Mutations in a minibinder against an archaeal metal-dependent transcriptional regulator

The target is a metal-dependent transcriptional regulator from an Archaeoglobales archaeon.

Target sequence: MREVYIRLAYKALKEGIEIVGPSYFSNKLGVSKPTAQEALIKLAEKNYGDYIPKKGFKLNREGIEKAKEITMKHRLMECLFYELGMSPEVACQEATRLEEHVSTELVTQLRLFFGDRKLCPCGNKIEEEFEDLEVEELEEGL

Starting binder sequence: QLVFDDPEALVQAITGFLNADFDAMVRQLSKLEEKDANALFRGMYRLYARRYGGTAIFVSDEEYERRASELRAQ

The predicted pose of the binder on its target:
């Protein structure tokens, strides 16, 4: 479950939203805003980003690298489930549920198995081509 | 529609299949409901055969049918 927050924060970042509030996650995940806020604070405690009071969560460099790993795991599992006959929506739901159980060994085998495949069923790239984002420091005087 | 009750068993079964470790795969599949285990086994077998252009060198059609039958009997 925690991995989904990092992955969604990265998705928002790629869409140009650097600081993401609890409401974004509560809408996406169907959890309460306090639940989402607690999860984001825990991510900041794990050094994946900063939680800025009254503004939201901002990924740092370590959080972005983690998000790239989680996103690739998610997309590889989506590809597998789609090929097994799931709709794109169901494949995404199952991939979200299972991504934290996926080992590095399974990722390696899935990459070898899918070889030349570039896109997941959602139309997103399996491997991230996104260049390093410029990670701005928090404004002083919060 | 496939529904998996045991995420760890599912992941380990898929890993076993991709490593051609069919004994490990069968052990993990036995932890799933029979309907889901059969669907996963059939899906992975067909996917592997399609990816490599036919019957996989590790699993014949006869072996596939035998394994599917054994899973149902469990």
């Amino acid at each position: 479950m925690r991995e989904v927050y990092i992955r969604l924060a990265y998705k928002a970042l790629k869409e140009g939203i650097e600081i993401v509030g609890p409401s974004y996650f509560s809408n996406k995940l169907g959890v309460s805003k306090p639940t989402a806020q607690e999860a984001l604070i825990k991510l900041a405690e794990k050094n994946y980003g900063d939680y800025i009071p009254k503004k939201g969560f901002k990924l740092n460099r370590e959080g972005i690298e983690k998000a790239k790993e989680i996103t690739m795991k998610h997309r590889l599992m989506e590809c597998l489930f789609y090929e097994l006959g799931m709709s794109p929506e169901v494949a995404c739901q199952e991939a979200t549920r299972l991504e934290e159980h996926v080992s590095t060994e399974l990722v390696t085998q899935l990459r070898l198995f899918f070889g030349d495949r570039k896109l997941c069923p959602c139309g997103n790239k399996i491997e991230e081509e996104f260049e390093d984002l410029e990670v701005e420091e928090l404004e002083e005087g919060l | 529609q496939l529904v998996f009750d045991d995420p760890e068993a599912l992941v380990q079964a898929i890993t076993g299949f991709l490593n051609a470790d069919f004994d490990a795969m069968v052990r993990q599949l036995s932890k799933l409901e029979e309907k889901d285990a059969n669907a996963l086994f059939r899906g992975m077998y067909r996917l592997y055969a399609r990816r490599y252009g036919g019957t996989a060198i590790f699993v014949s059609d006869e072996e596939y049918e035998r394994r599917a039958s054994e899973l149902r009997a469990q």

All structures and binding effects described here are predicted by computation, and none has been measured in a laboratory.

The first mutant changes binder Ile14 to Met and Arg51 to Tyr, and predicted affinity falls sharply. In the starting design, Ile14 in helix 1 rests against target Leu80, while Arg51 in helix 3 lies against target Phe113 and hydrogen-bonds to its backbone. The mutant has no reliably modelled binding position. A longer, more flexible methionine may fit poorly, or tyrosine may fail to replace the hydrogen bond, but the two effects cannot be separated. The starting design remains the running best.

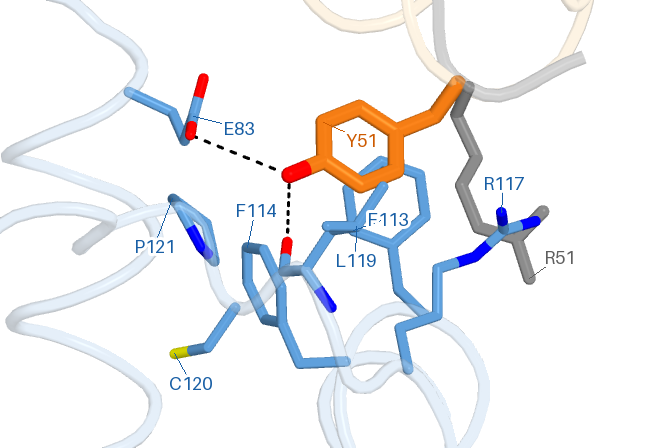
Binder Arg51 to Tyr near target Glu83, Phe113 and Arg117, with the old side chain gray, the new one orange and target residues blue. Dashes in these pictures mark polar contacts in a single prediction; a bond that most other predictions lack is treated as absent in the text.

With Val3 to His and Asp36 to Thr, predicted affinity rises. Binder position 3 lies in the N-terminal loop and position 36 in helix 3. Neither makes a consistent contact with the target before or after mutation, so the contacts do not explain the gain. Both mutations are carried forward in the new running best.

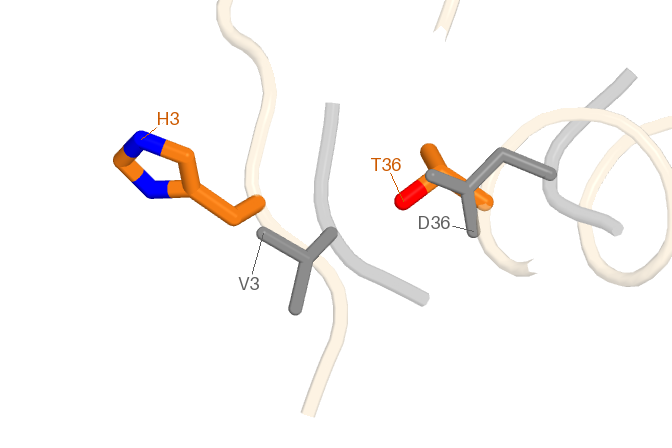
Binder Val3 to His and Asp36 to Thr, with no target residue near enough to draw.

Combining Phe17 to Tyr with Tyr52 to Phe makes predicted affinity fall. Phe17 in binder helix 1 sits against target Phe113, a contact that tyrosine loses. In helix 3, Tyr52 only grazes the same ring, and phenylalanine engages it more fully. Binder Thr15 and Asn19 also gain contacts with target Glu105, and Asn19 with target Gln109. An added hydroxyl at position 17 may cost more than these gains return. Neither mutation is kept.

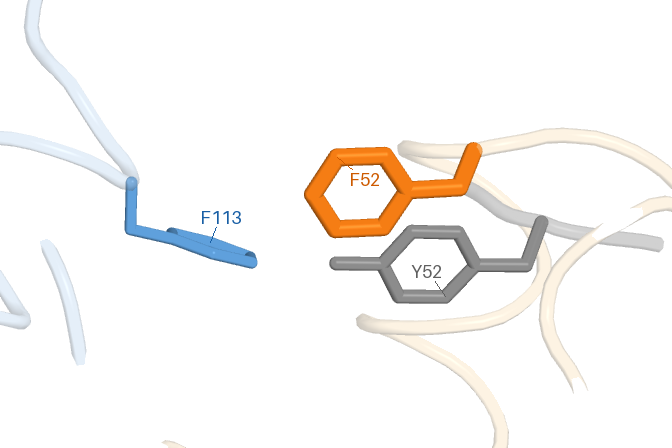
Binder Tyr52 to Phe beside target Phe113.

When Ile14 to Met is paired with Leu47 to Ala, predicted affinity falls steeply. In the running best, Ile14 meets target Leu80, and Leu47 in helix 3 lies against target Glu83 and Phe113. The mutant cannot be placed with confidence and is dropped. Alanine probably removes useful nonpolar surface, although both mutants containing Met14 fare badly, which also casts suspicion on the methionine.

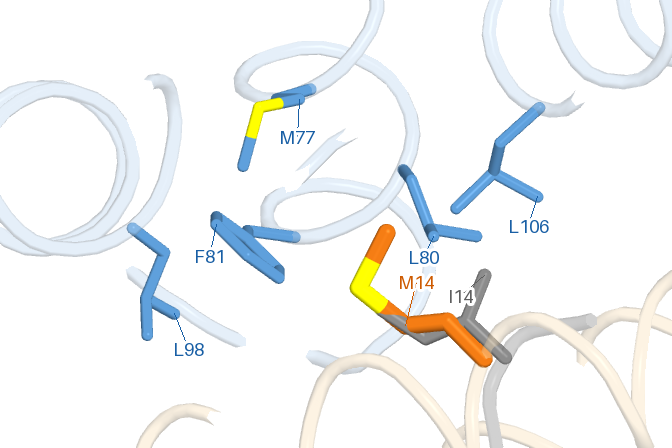
Binder Ile14 to Met among target Met77, Leu80, Phe81, Leu98 and Leu106.

The next mutant carries Ile14 to Leu and Arg50 to Leu, and its predicted affinity falls. Leu14 still reaches target Leu80. In helix 3, however, the salt bridge from Arg50 to target Glu83 gives way to a marginal contact, since leucine has no charge to pair with the carboxylate. Binder Arg46 gains a hydrogen bond to the backbone of that glutamate, while binder Met44 loses target Leu84. The missing salt bridge is a plausible cause, though altered packing may contribute. The running best stands.

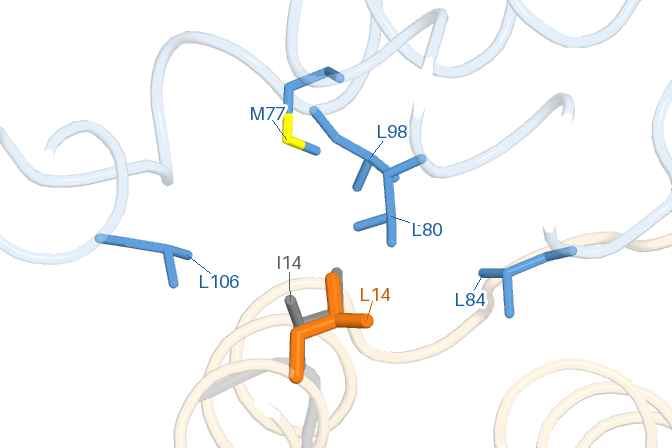
Binder Ile14 to Leu with target Met77, Leu80, Leu84, Leu98 and Leu106.

Leu2 to Ile together with Leu18 to Thr produces a large fall in predicted affinity. Leu2 in the binder's N-terminal loop contacts target Met86, and Leu18 in helix 1 nestles against target Gln109, Leu110 and Phe113. No dependable complex emerges for the mutant, which is discarded. Threonine is shorter and more polar than leucine and may suit this largely nonpolar patch poorly.

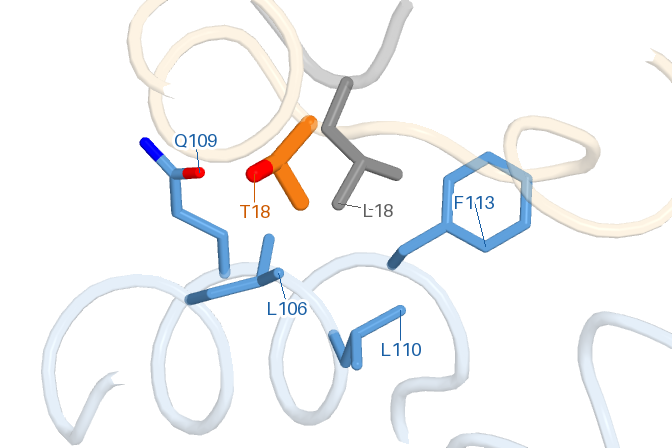
Binder Leu18 to Thr, overlaid on the earlier design's pose, with target Leu106, Gln109, Leu110 and Phe113.

With Leu2 to Val and Leu18 to Phe, predicted affinity is essentially unchanged. The shorter Val2 no longer holds target Met86, while Phe18 keeps the contacts with target Gln109, Leu110 and Phe113. Elsewhere, binder Tyr48 gains contact with target Phe113 as binder Phe17 loses it, binder Met44 reaches target Leu80, and binder Asn19 hydrogen-bonds to target Glu105. The patch appears to accept a phenyl ring, although gains and losses may be cancelling. The running best is retained.

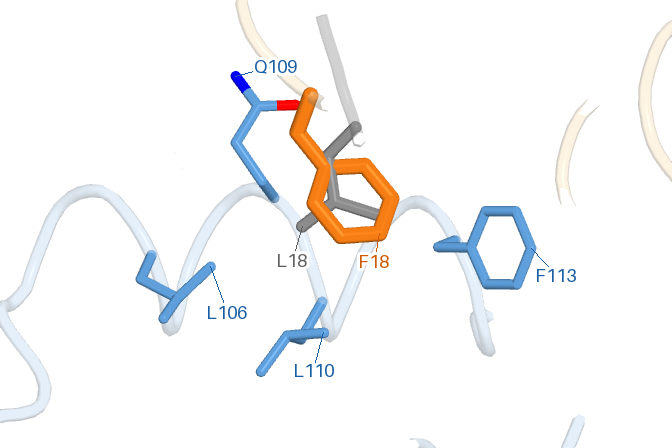
Binder Leu18 to Phe beside target Leu106, Gln109, Leu110 and Phe113.

For Phe4 to Thr and Thr15 to Arg, predicted affinity rises. Phe4 in the binder loop lies against target Phe81, Met86 and Glu94. Threonine trades this packing for hydrogen bonds to target Glu94 and Arg97, including a backbone hydrogen bond to the arginine. Its hydroxyl can both donate and accept, which plausibly suits these charged neighbours. In helix 1, Arg15 only brushes target Leu106 and Gln109, as Thr15 does, and adds a light touch on target Ser103. The contacts point toward position 4, but its effect is not isolated. Both mutations enter the running best.

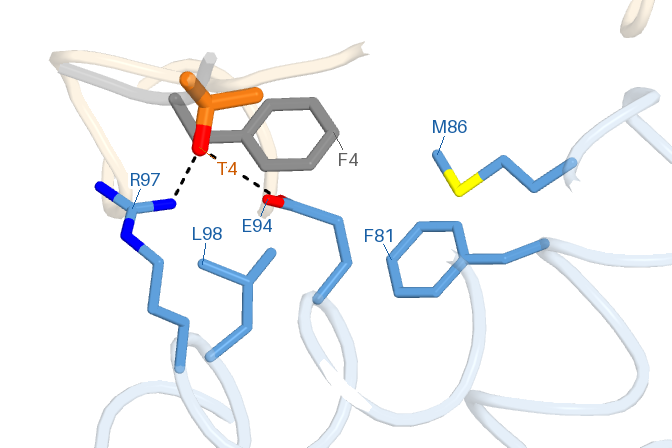
Binder Phe4 to Thr with target Phe81, Met86, Glu94, Arg97 and Leu98.

Changing Leu10 to Glu and Ile14 to Leu makes predicted affinity fall sharply. These residues sit a turn apart on binder helix 1, with Leu10 against target Phe81 and Leu98 and Ile14 against target Leu80 and Phe81. The mutant's placement is uncertain, and it is not kept. Because Leu14 is compatible with a modelled complex in an earlier mutant, the likelier cause is the cost of burying a carboxylate against nonpolar side chains.

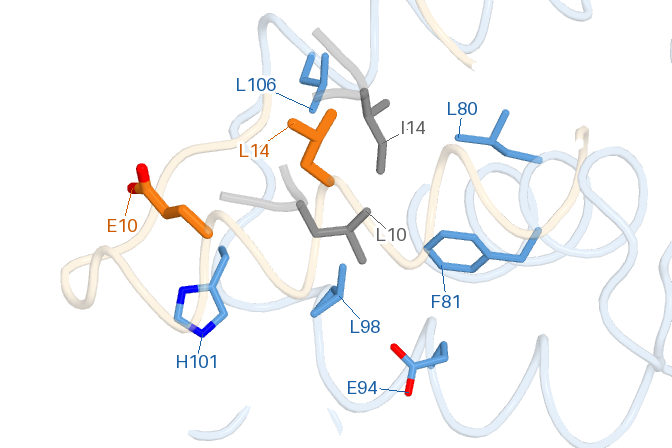
Binder Leu10 to Glu and Ile14 to Leu, overlaid on the earlier design's pose, near target Leu80, Phe81, Glu94 and Leu98.

The mutant with Glu8 to Lys and Leu10 to Asp shows a large fall in predicted affinity. Glu8 in binder helix 1 has only a glancing contact with target His101, whereas Leu10 covers target Phe81 and Leu98. No trustworthy binding position is found, and the running best holds. Lys8 may contribute, but the similar results with aspartate and glutamate suggest that position 10 tolerates negative charge poorly.

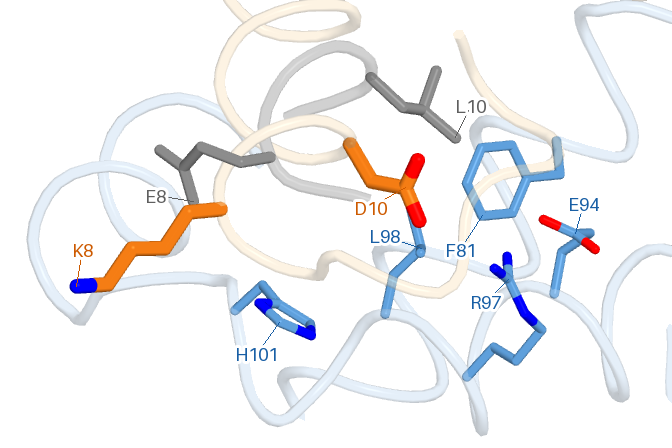
Binder Glu8 to Lys and Leu10 to Asp, overlaid on the earlier design's pose, near target Phe81, Leu98 and His101.

When Glu8 to His accompanies Leu18 to Trp, predicted affinity falls far below that of the running best. The mutant has no reliable complex to show what becomes of the light contact with target His101 or the packing against target Gln109, Leu110 and Phe113. Tryptophan may be too bulky for a site that accommodates leucine and phenylalanine, though the loss of Glu8 could also matter. Both mutations are set aside.

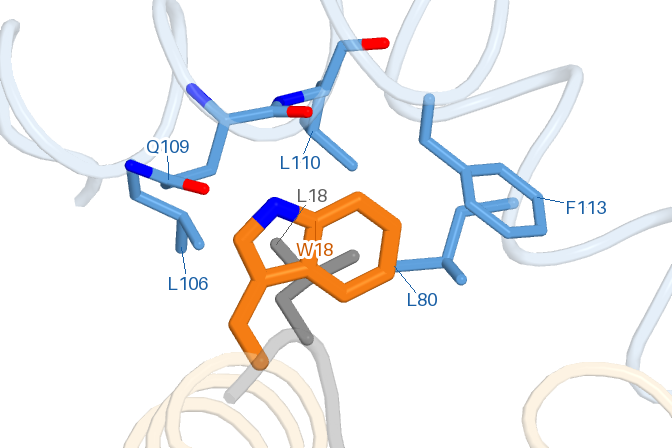
Binder Leu18 to Trp among target Leu80, Leu106, Gln109, Leu110 and Phe113.

With Thr4 to Tyr and Leu18 to Thr, predicted affinity falls steeply. The binder cannot be positioned confidently, and the mutant is dropped. Tyrosine holds its hydroxyl much farther from the backbone than threonine does, so it may miss the hydrogen bonds to target Glu94 and Arg97. Thr18 has now accompanied a large loss with different partners, which suggests that it replaces leucine poorly against target Leu110 and Phe113.

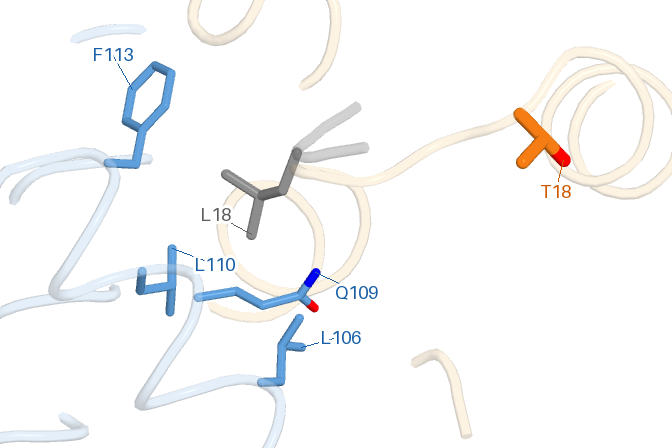
Binder Leu18 to Thr near target Leu106, Gln109, Leu110 and Phe113, with the mutant superimposed on the earlier design's pose.

Lys35 to Arg and Tyr45 to Arg together make predicted affinity rise. Both positions lie in binder helix 3, and neither touches the target consistently in either design. Between them, binder Leu40 gains a nonpolar contact with target Leu84. A small adjustment of the helix could be responsible, but no direct contact of either arginine explains the result. This mutant becomes the running best.

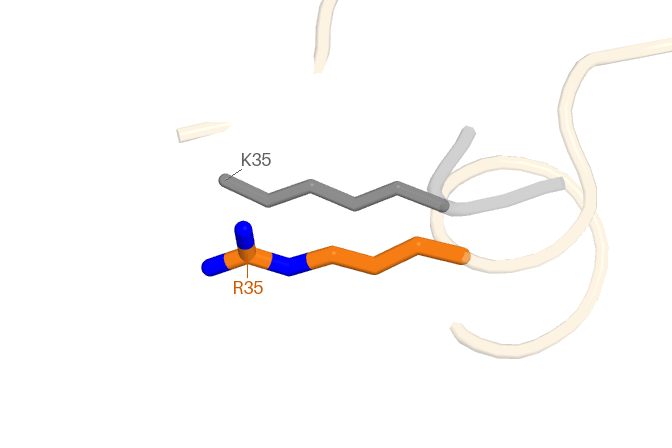
Binder Lys35 to Arg, with no target residue close enough to show.

For Leu2 to Tyr with Leu18 to His, predicted affinity falls sharply. The mutations replace the leucine against target Met86 and the leucine against target Gln109, Leu110 and Phe113, and the resulting complex is uncertain. Histidine's polar ring may suit the latter patch less well than a phenyl ring does, and the larger tyrosine could add to the loss. Neither is carried forward.

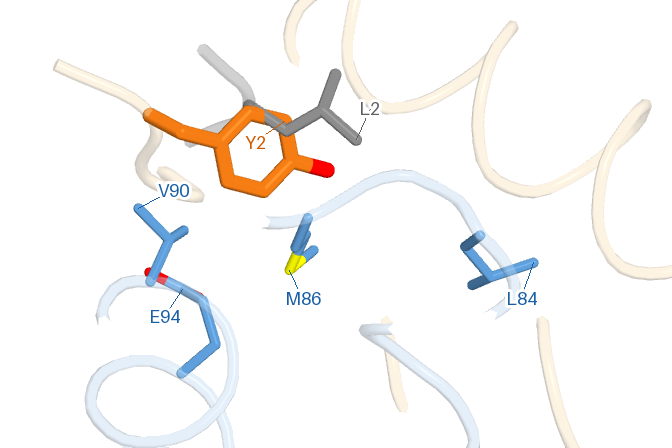
Binder Leu2 to Tyr with target Leu84, Met86, Val90 and Glu94.

Asp6 to Ser and Ala56 to Asp leave predicted affinity about level. Both are binder loop positions without a persistent target contact in the running best. Ser6 skims target Arg97, and Asp56 gains no lasting partner, consistent with a minor role for both sites. The running best is unchanged.

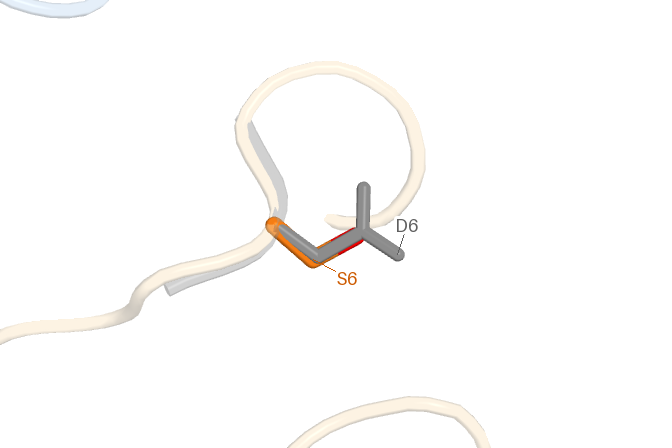
Binder Asp6 to Ser, with no target residue within drawing range.

After Leu18 to Ala and Asn19 to His, both in binder helix 1, predicted affinity falls. Alanine loses target Leu110 and Phe113 and only grazes target Leu106 and Gln109. Asn19 hydrogen-bonds to target Gln109, whereas His19 rests against that residue and hydrogen-bonds to target Glu105. The lost nonpolar packing probably outweighs this exchange. The fall is milder than in the Thr18 mutants, perhaps because alanine brings no polar group into the patch or because His19 compensates. The mutant is not retained.

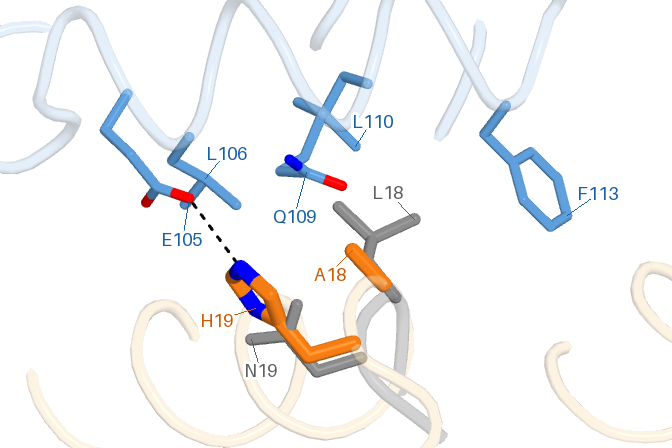
Binder Leu18 to Ala and Asn19 to His with target Glu105, Leu106, Gln109, Leu110 and Phe113.

With Pro7 to Ile and Leu47 to Arg, predicted affinity falls. In binder helix 1, Ile7 keeps proline's contacts with target Leu98 and His101 and adds target Arg97. Arg47 still lies against target Glu83 and Phe113 and forms a salt bridge with the glutamate, but it also brings positive charge close to target Arg117. Binder Leu2, Thr4 and Val11 lose their respective interactions with target Met86, Glu94 and His101. Charge repulsion, a disturbed N-terminal segment or both may outweigh the new salt bridge, and neither mutation is kept.

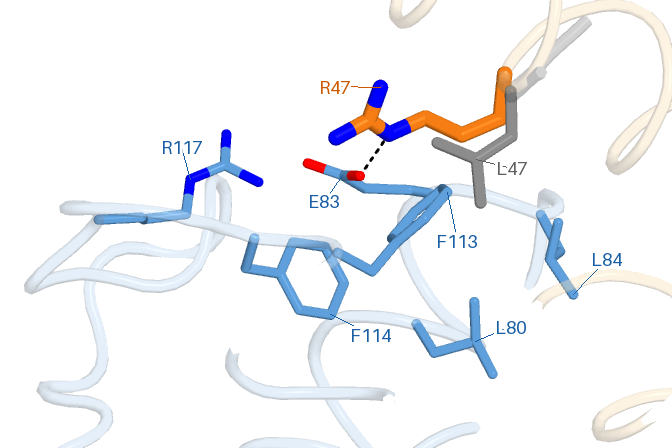
Binder Leu47 to Arg near target Glu83, Leu84, Phe113 and Arg117.

The best design overall carries Val3 to His, Phe4 to Thr, Thr15 to Arg, Lys35 to Arg, Asp36 to Thr and Tyr45 to Arg. Its predicted affinity is far above that of the starting design, and its interface is modelled with confidence.

Final binder sequence: QLHTDDPEALVQAIRGFLNADFDAMVRQLSKLEERTANALFRGMRRLYARRYGGTAIFVSDEEYERRASELRAQ

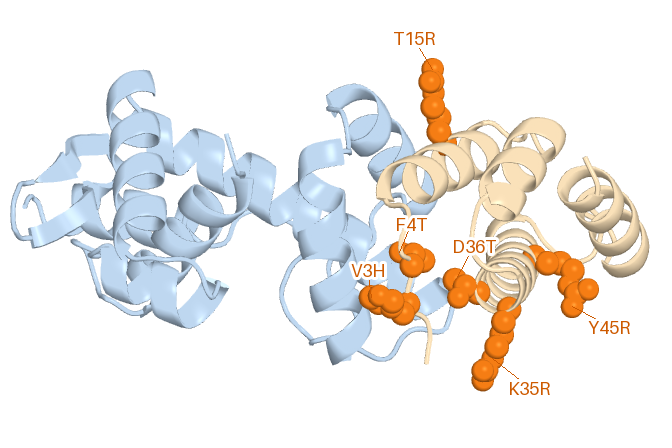
The whole final complex, with the target pale blue, the binder pale orange and side chains that differ from the start as orange spheres.

Against this target, the predictions favor a nonpolar face on binder helix 1. Pro7, Leu10, Val11 and Ile14 cover target Leu80, Phe81, Leu98 and His101, while Phe17 and Leu18 cover the patch around target Leu110 and Phe113. Position 18 appears to need a medium-sized hydrophobic side chain, either leucine or phenylalanine. From helix 3, Leu40 and Met44 meet target Leu84, and Leu47, Arg51 and Tyr52 gather around target Phe113, while Leu2 in the loop covers target Met86.

Around this core, the favored design supplies polar partners: a small hydroxyl side chain at position 4 for target Glu94, Arg50 for target Glu83, and hydrogen bonds from Glu8, Asn19 and Arg51 to target His101, Gln109 and the Phe113 backbone, respectively. Changes outside the contact surface can also raise predicted affinity. The predictions argue against acidic residues at binder position 10, methionine at 14, and polar, very small or very large residues at 18. More tentatively, they discourage tyrosine at 17 and the replacement of Leu47 or Arg50. Because every mutant carries two mutations, each of these preferences remains an inference.